The target is a thioredoxin domain-containing protein from Polynucleobacter: MKKLLLLISLMCIFIQSGLAQNNSIKNYQKGDWKAVTKPYVGQAVVIHFWGVTCAPCAKEMPQWGKFLAQNKNAKVIFIQVDDVSPDSASKMMSSGGLAGANAYTLASPFDDALRYEIDAKWRGETPMTLLIDKNGKVIRKTGTMDFDKLKQWYLVST

The starting design is a helical minibinder of 65 residues: MTLDEKKKYYYDEFYEKLPGAPEDVKKEFDSIVDNAKSIDELKMDLMELAMDDDEAFKAMKDVLN

The site spans a target helix bearing D148, K149, Q152, W153, V156 and S157, strands bearing L131, D133, K137 and I139, and nearby loops. It combines hydrophobic surface with charged side chains, several of them lysines, and the binder meets it mainly through helices 3 and 4. Below, residues numbered above 130 are the target's and the rest are the binder's. All structures and outcomes come from structure prediction, and no binding has been measured. Each mutant is compared with its parent, the best design at that point.

The first mutant combines F57Q, K61S, L64S and N65I at the binder's C-terminal end. In the parent, F57 lies against D148, K149 and Q152, K61 and N65 hydrogen-bond to Q152, and L64 grazes Q152 and V156. The mutant ranks far worse. It cannot be placed reliably on the target, perhaps because polar side chains replace the phenyl ring and leucine facing the target helix.

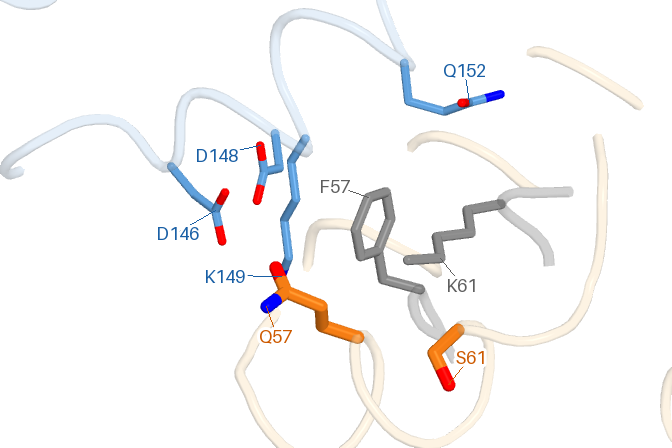
F57Q and K61S laid onto the parent's pose near D148, K149 and Q152, with old side chains gray, new ones orange and target residues blue. Each close-up shows one of several predicted models, with close polar atoms joined by dashes; the description keeps to bonds found in a majority of the models.

K17R and A50M alter a helix 1 lysine with no lasting target contact and a helix 3 alanine that makes a backbone hydrogen bond to K149. Predicted affinity increases, and this mutant becomes the parent. M50 keeps the backbone bond and R17 stays off the interface, so the contacts do not explain the gain.

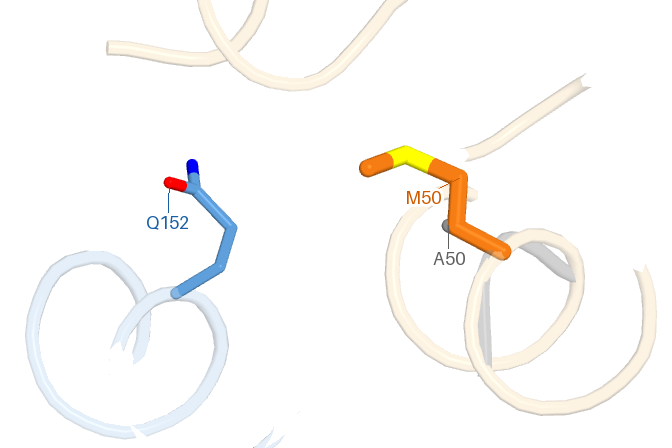
A50M beside target Q152.

M44I is paired with D52E. On helix 3, M44 rests against D133, K137, W153, V156 and S157, while D52 only brushes K149. The pair scores below the parent. E52 remains marginal, but I44 no longer reaches W153, and E48 loses its packing against K137, although M47 gains contact with K149. A shorter, β-branched side chain probably fits this space less well than flexible methionine.

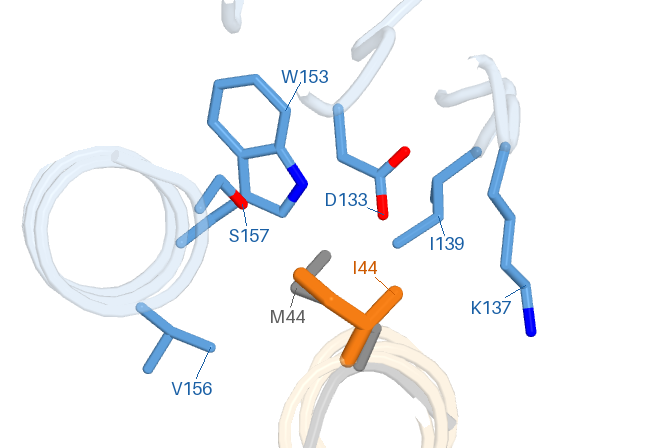
M44I among target D133, K137, W153 and V156.

The same substitution of the widely connected methionine, M44I, is next combined with K27R, away from the interface on helix 2. Computed binding goes down. Here I44 keeps D133 and W153 but gives up K137, V156 and S157, and E48, M51 and K61 lose contacts as M47 gains some. In neither mutant does isoleucine cover the whole patch, which points to M44I as the likely cause.

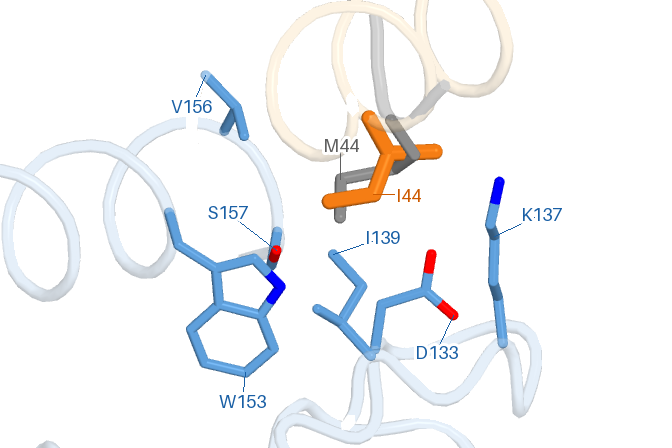
M44I with target D133, K137, W153, V156 and S157.

Y9K, D52E, A56V and L64I follow. Y9 and A56 make no stable target contact, D52 skims K149, and L64 on helix 4 leans on V156. This mutant is a better predicted binder, and all four substitutions pass into the parent. I64 touches Q152 as well as V156, while E52 leaves K149 and K61 loses its hydrogen bond and packing with Q152. A closer fit at position 64 may contribute, but its effect is not isolated.

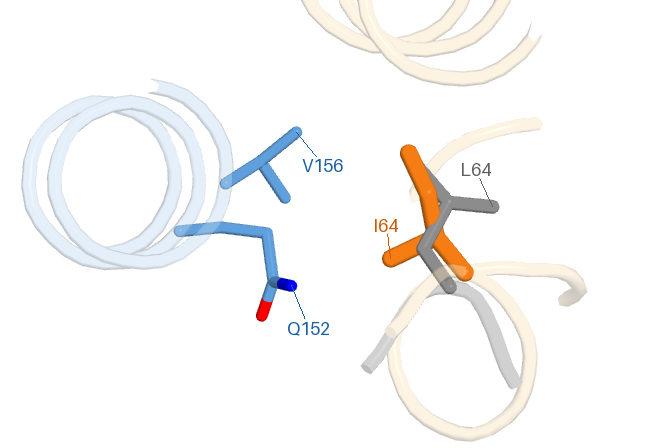
L64I beside target Q152 and V156.

M44T, D53Y, D54Y and K61L replace the methionine over W153, an aspartate (D54) that forms a salt bridge with K149 close to D146, and two residues at the fringe of the interface. Predicted affinity decreases sharply. No dependable complex emerges; lost hydrophobic reach at 44 and lost charge pairing at 54 are both plausible causes.

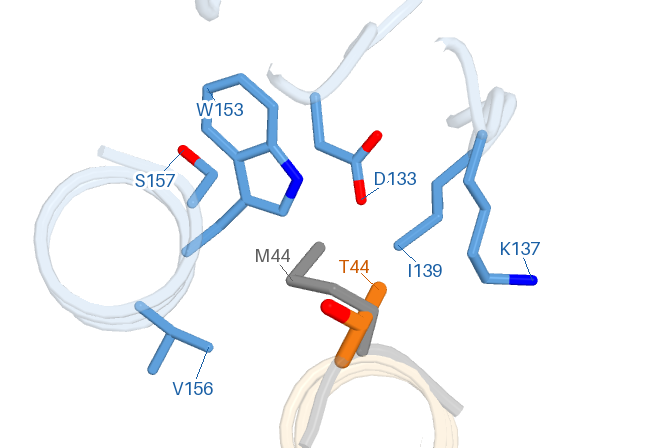
M44T laid onto the parent's pose near target D133, K137 and W153.

D40E and M47Y both fall on helix 3, where D40 pairs with K134 and hydrogen-bonds to N135, and M47 sits against Q152 and W153. The mutant scores far below the parent. Its position on the target is uncertain. Tyrosine may be too bulky or polar beside W153, or the longer glutamate may miss the loop contacts.

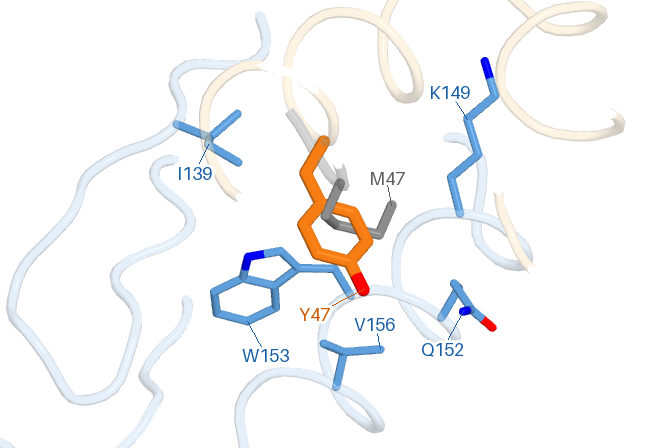
M47Y near target Q152, W153 and V156.

M44L and M50R change the methionine spanning D133 to S157 and the one whose backbone bonds to K149. The result is a much poorer predicted binder. L44 loses K137 and W153, R50 hydrogen-bonds to Q152 in place of K149, and I64 leaves Q152 and V156. Leucine, like isoleucine, is nonpolar, so position 44 seems to need methionine's length and shape too, though R50 may share the blame.

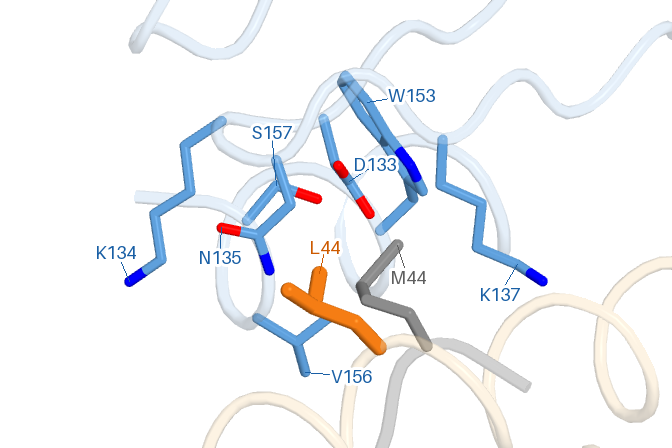
M44L among target D133, K137, W153 and S157.

Another mutant carries D40L, E48N, M50Y and D53E. In the parent, D40 and E48 form salt bridges with K134 and K137 respectively, E48 also lies along I139, and M50 and D53 sit by K149. Computed binding goes down steeply. The binder shifts: both bridges disappear, N48 hydrogen-bonds to D133 and W153, M44 leaves K137 and W153, and D45 approaches the like-charged D133. The two lost acids may help hold helix 3 in register.

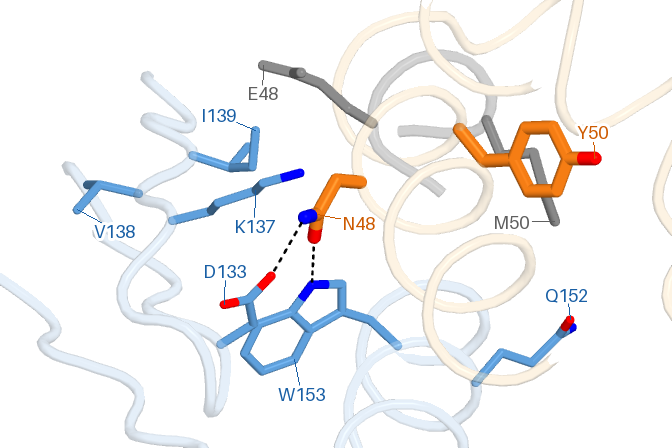
E48N and M50Y with target D133, K137, I139, Q152 and W153.

K43N, M47F, K61L and I64V all face the target helix, where K43 meets V156, M47 meets Q152 and W153, K61 grazes Q152, and I64 meets Q152 and V156. Together they rank far worse. F47 adds V156 and L61 settles against Q152, but N43 disengages and V64 loses Q152. M44 also loses W153, and the D40 and E48 salt bridges break, suggesting that the new packing disturbs the seating of helix 3.

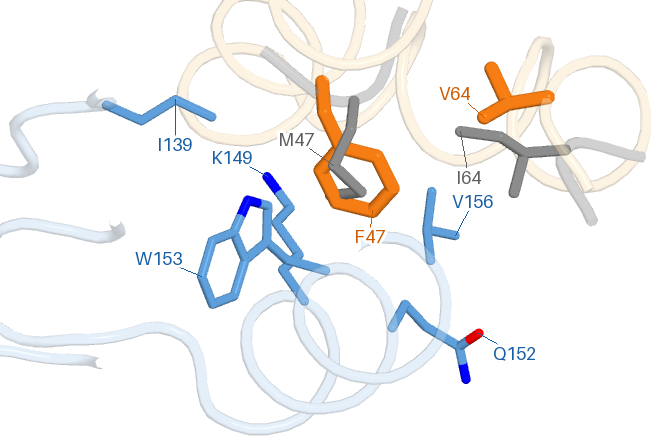
M47F and I64V against target Q152, W153 and V156.

K43Y, M47L, D53R and K61H again alter the helix 3 residues touching V156, Q152 and W153, along with the peripheral D53 and K61. There is a large decrease in predicted affinity. With no reliable binding mode, the reason is unclear, though arginine at 53 could be repelled by K149.

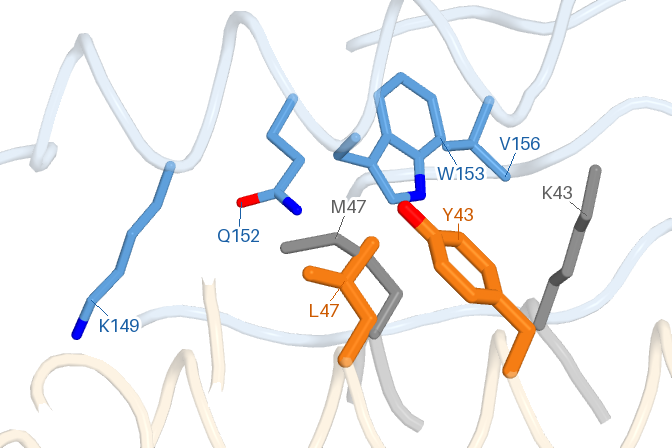
M47L and K43Y near target Q152, W153 and V156.

K43R, D45E, D53E and F57W each preserve chemical class. K43 touches V156, D45 pairs with K137, D53 skims K149, and F57 covers D148, K149 and Q152. The mutant scores far below its parent. The new residues keep their partners, with W57 now hydrogen-bonding to Q152, yet M44 loses K137, W153 and V156 and meets K134 instead. Larger side chains may therefore displace contacts some distance away.

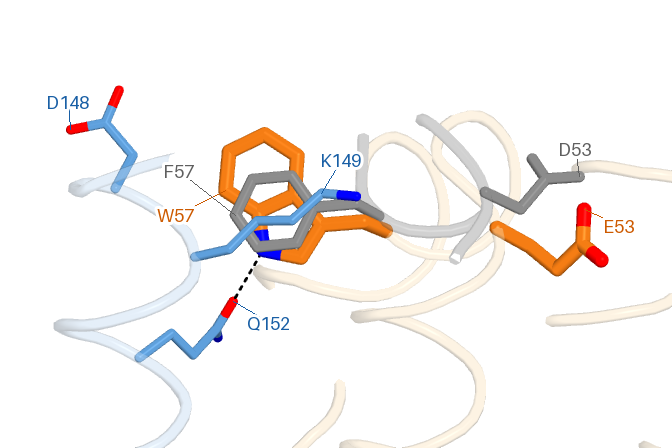
F57W and D53E beside target D148, K149 and Q152.

M44W, M47F, E48W and F57H put new rings where the parent contacts W153, K137, I139 and K149. This mutant ranks far worse. No trustworthy arrangement is found, possibly because rigid rings crowd a surface fitted by flexible chains, while the charge at 48 is also lost.

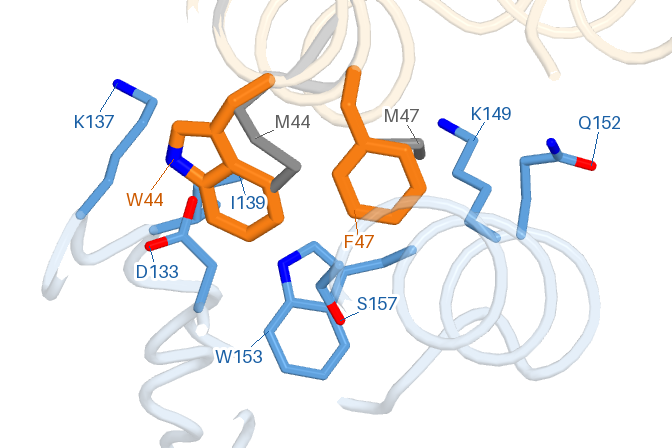
M44W and M47F laid onto the parent's pose near target K137, Q152 and W153.

M47R, E48L, D53E and D54N affect the methionine beside W153, the acids paired with K137 and K149, and the marginal D53. Computed binding goes down by a wide margin. The complex is poorly defined. Removing two acids and adding an arginine would be expected to suit this lysine-rich site badly.

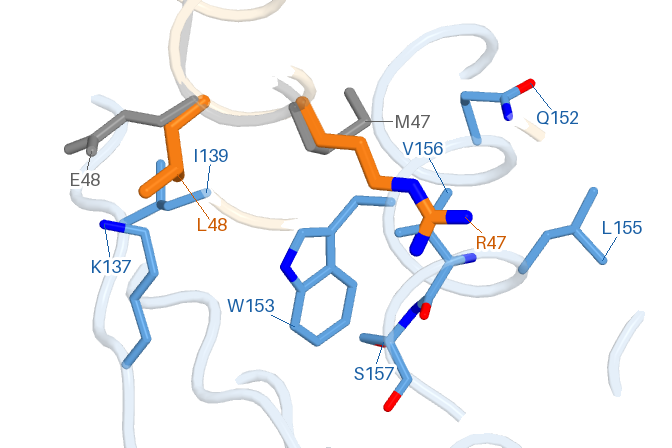
E48L and M47R laid onto the parent's pose near target K137, I139 and W153.

M44P, D45P, E48N and D54K replace the methionine over W153 and the acidic partners of K137 and K149. The mutant is a far poorer predicted binder. It has no credible placement; consecutive prolines probably disrupt helix 3, and K54 would face a like charge.

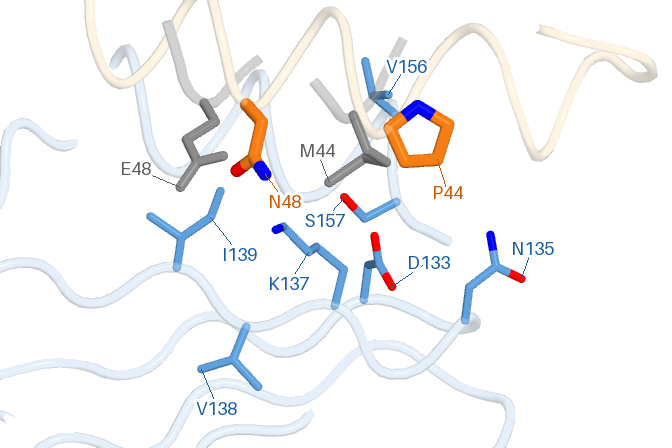
M44P and E48N near target D133, K137 and I139.

D40N, E48A, M51I and D54P alter acids paired with K134, K137 and K149, together with M51, which lies against L131, I139 and K149. Predicted affinity decreases greatly. N40 hydrogen-bonds to D133 and N135, A48 keeps only I139, and P54 scarcely reaches K149. I51 retains I139 and its backbone bond to K149, but trades L131 for K141. The missing salt bridges are a likely cause, though not separable from the change at 51.

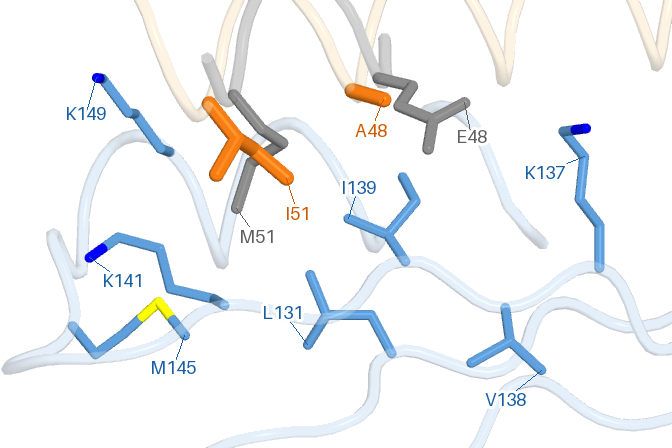
M51I and E48A among target L131, K137, I139 and K141.

M44G, D45E, E48D and F57M change the methionine over W153, both acids paired with K137, and the ring against D148, K149 and Q152. The combination ranks far worse. The salt bridges to K137 survive, but G44 makes almost no contact, M57 loses D148, and M51 loses L131. Charge pairing apparently cannot compensate for so much lost packing.

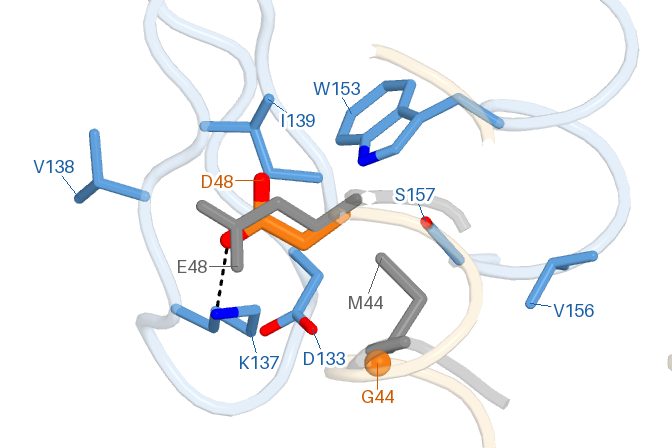
M44G and E48D with target D133, K137, I139 and W153.

F57G and I64L lie on helix 4, where F57 covers D148, K149 and Q152 and I64 touches Q152 and V156. The pair scores far below the parent. Its docking is unresolved. Since earlier parents accommodate leucine at 64, glycine is the likelier cause, as it removes the ring and tends to weaken helices.

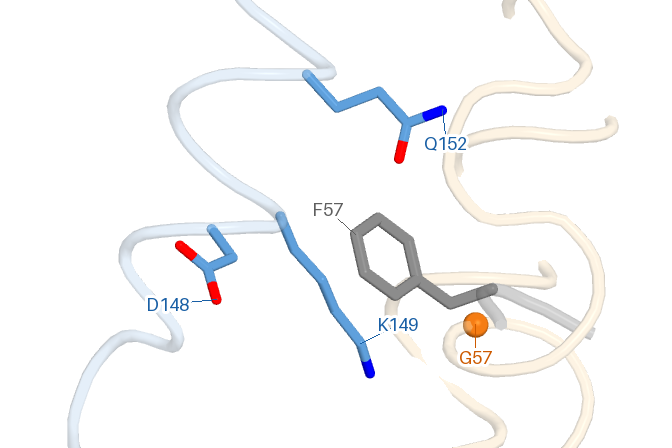
F57G beside target D148, K149 and Q152.

D40L and E48Q neutralize acids that pair with K134 and K137. Computed binding goes down markedly. L40 still touches K134 and N135, and Q48 hydrogen-bonds to K137 while keeping I139. The partners remain without the salt bridges, which suggests that charge matters at one or both positions.

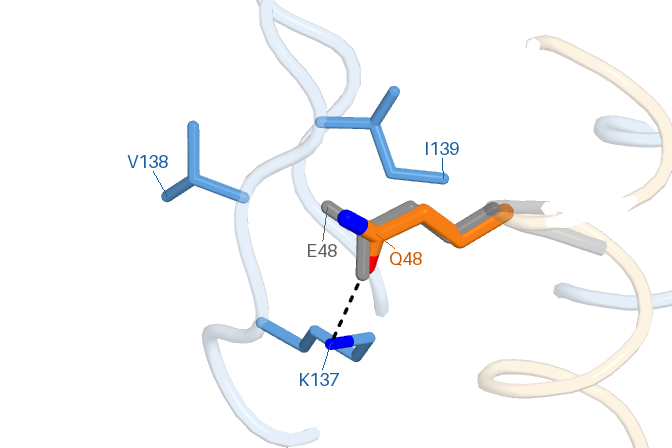
E48Q beside target K137, V138 and I139.

The best design carries Y9K, K17R, A50M, D52E, A56V and L64I, ranks far better than the start, and has a confidently predicted interface: MTLDEKKKKYYDEFYERLPGAPEDVKKEFDSIVDNAKSIDELKMDLMELMMEDDEVFKAMKDVIN

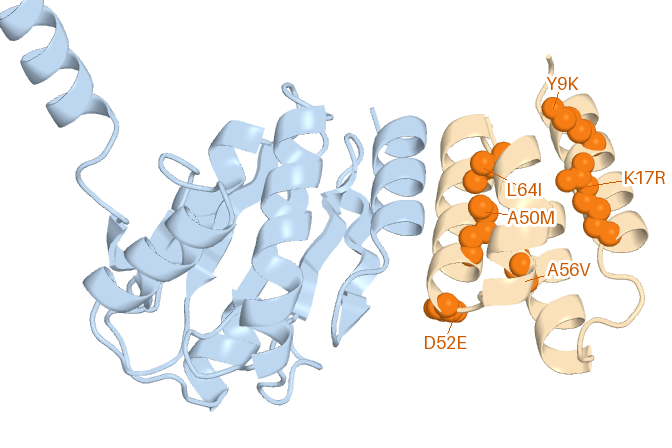
The whole final complex, with the target pale blue, the binder pale orange and side chains that differ from the start as orange spheres.

Against this target, the predictions favor flexible hydrophobic side chains on helix 3, flanked by acids. Methionine is preferred at 44, reaching from D133 and K137 to W153, V156 and S157, with M47 against Q152 and W153 and M51 over L131 and I139. D40 pairs with K134, D45 and E48 with K137, and D54 with K149, which also makes backbone hydrogen bonds with positions 50 and 51. K43, phenylalanine at 57 and an aliphatic residue at 64 cover the target helix. Because substitutions come in groups, these individual preferences are inferences. The predicted gains come from changes at the rim or away from the interface, and the predictions disfavor removing the acids, shortening or branching the side chain at 44, adding bulky rings along helix 3, and placing glycine or proline in the contacting helices.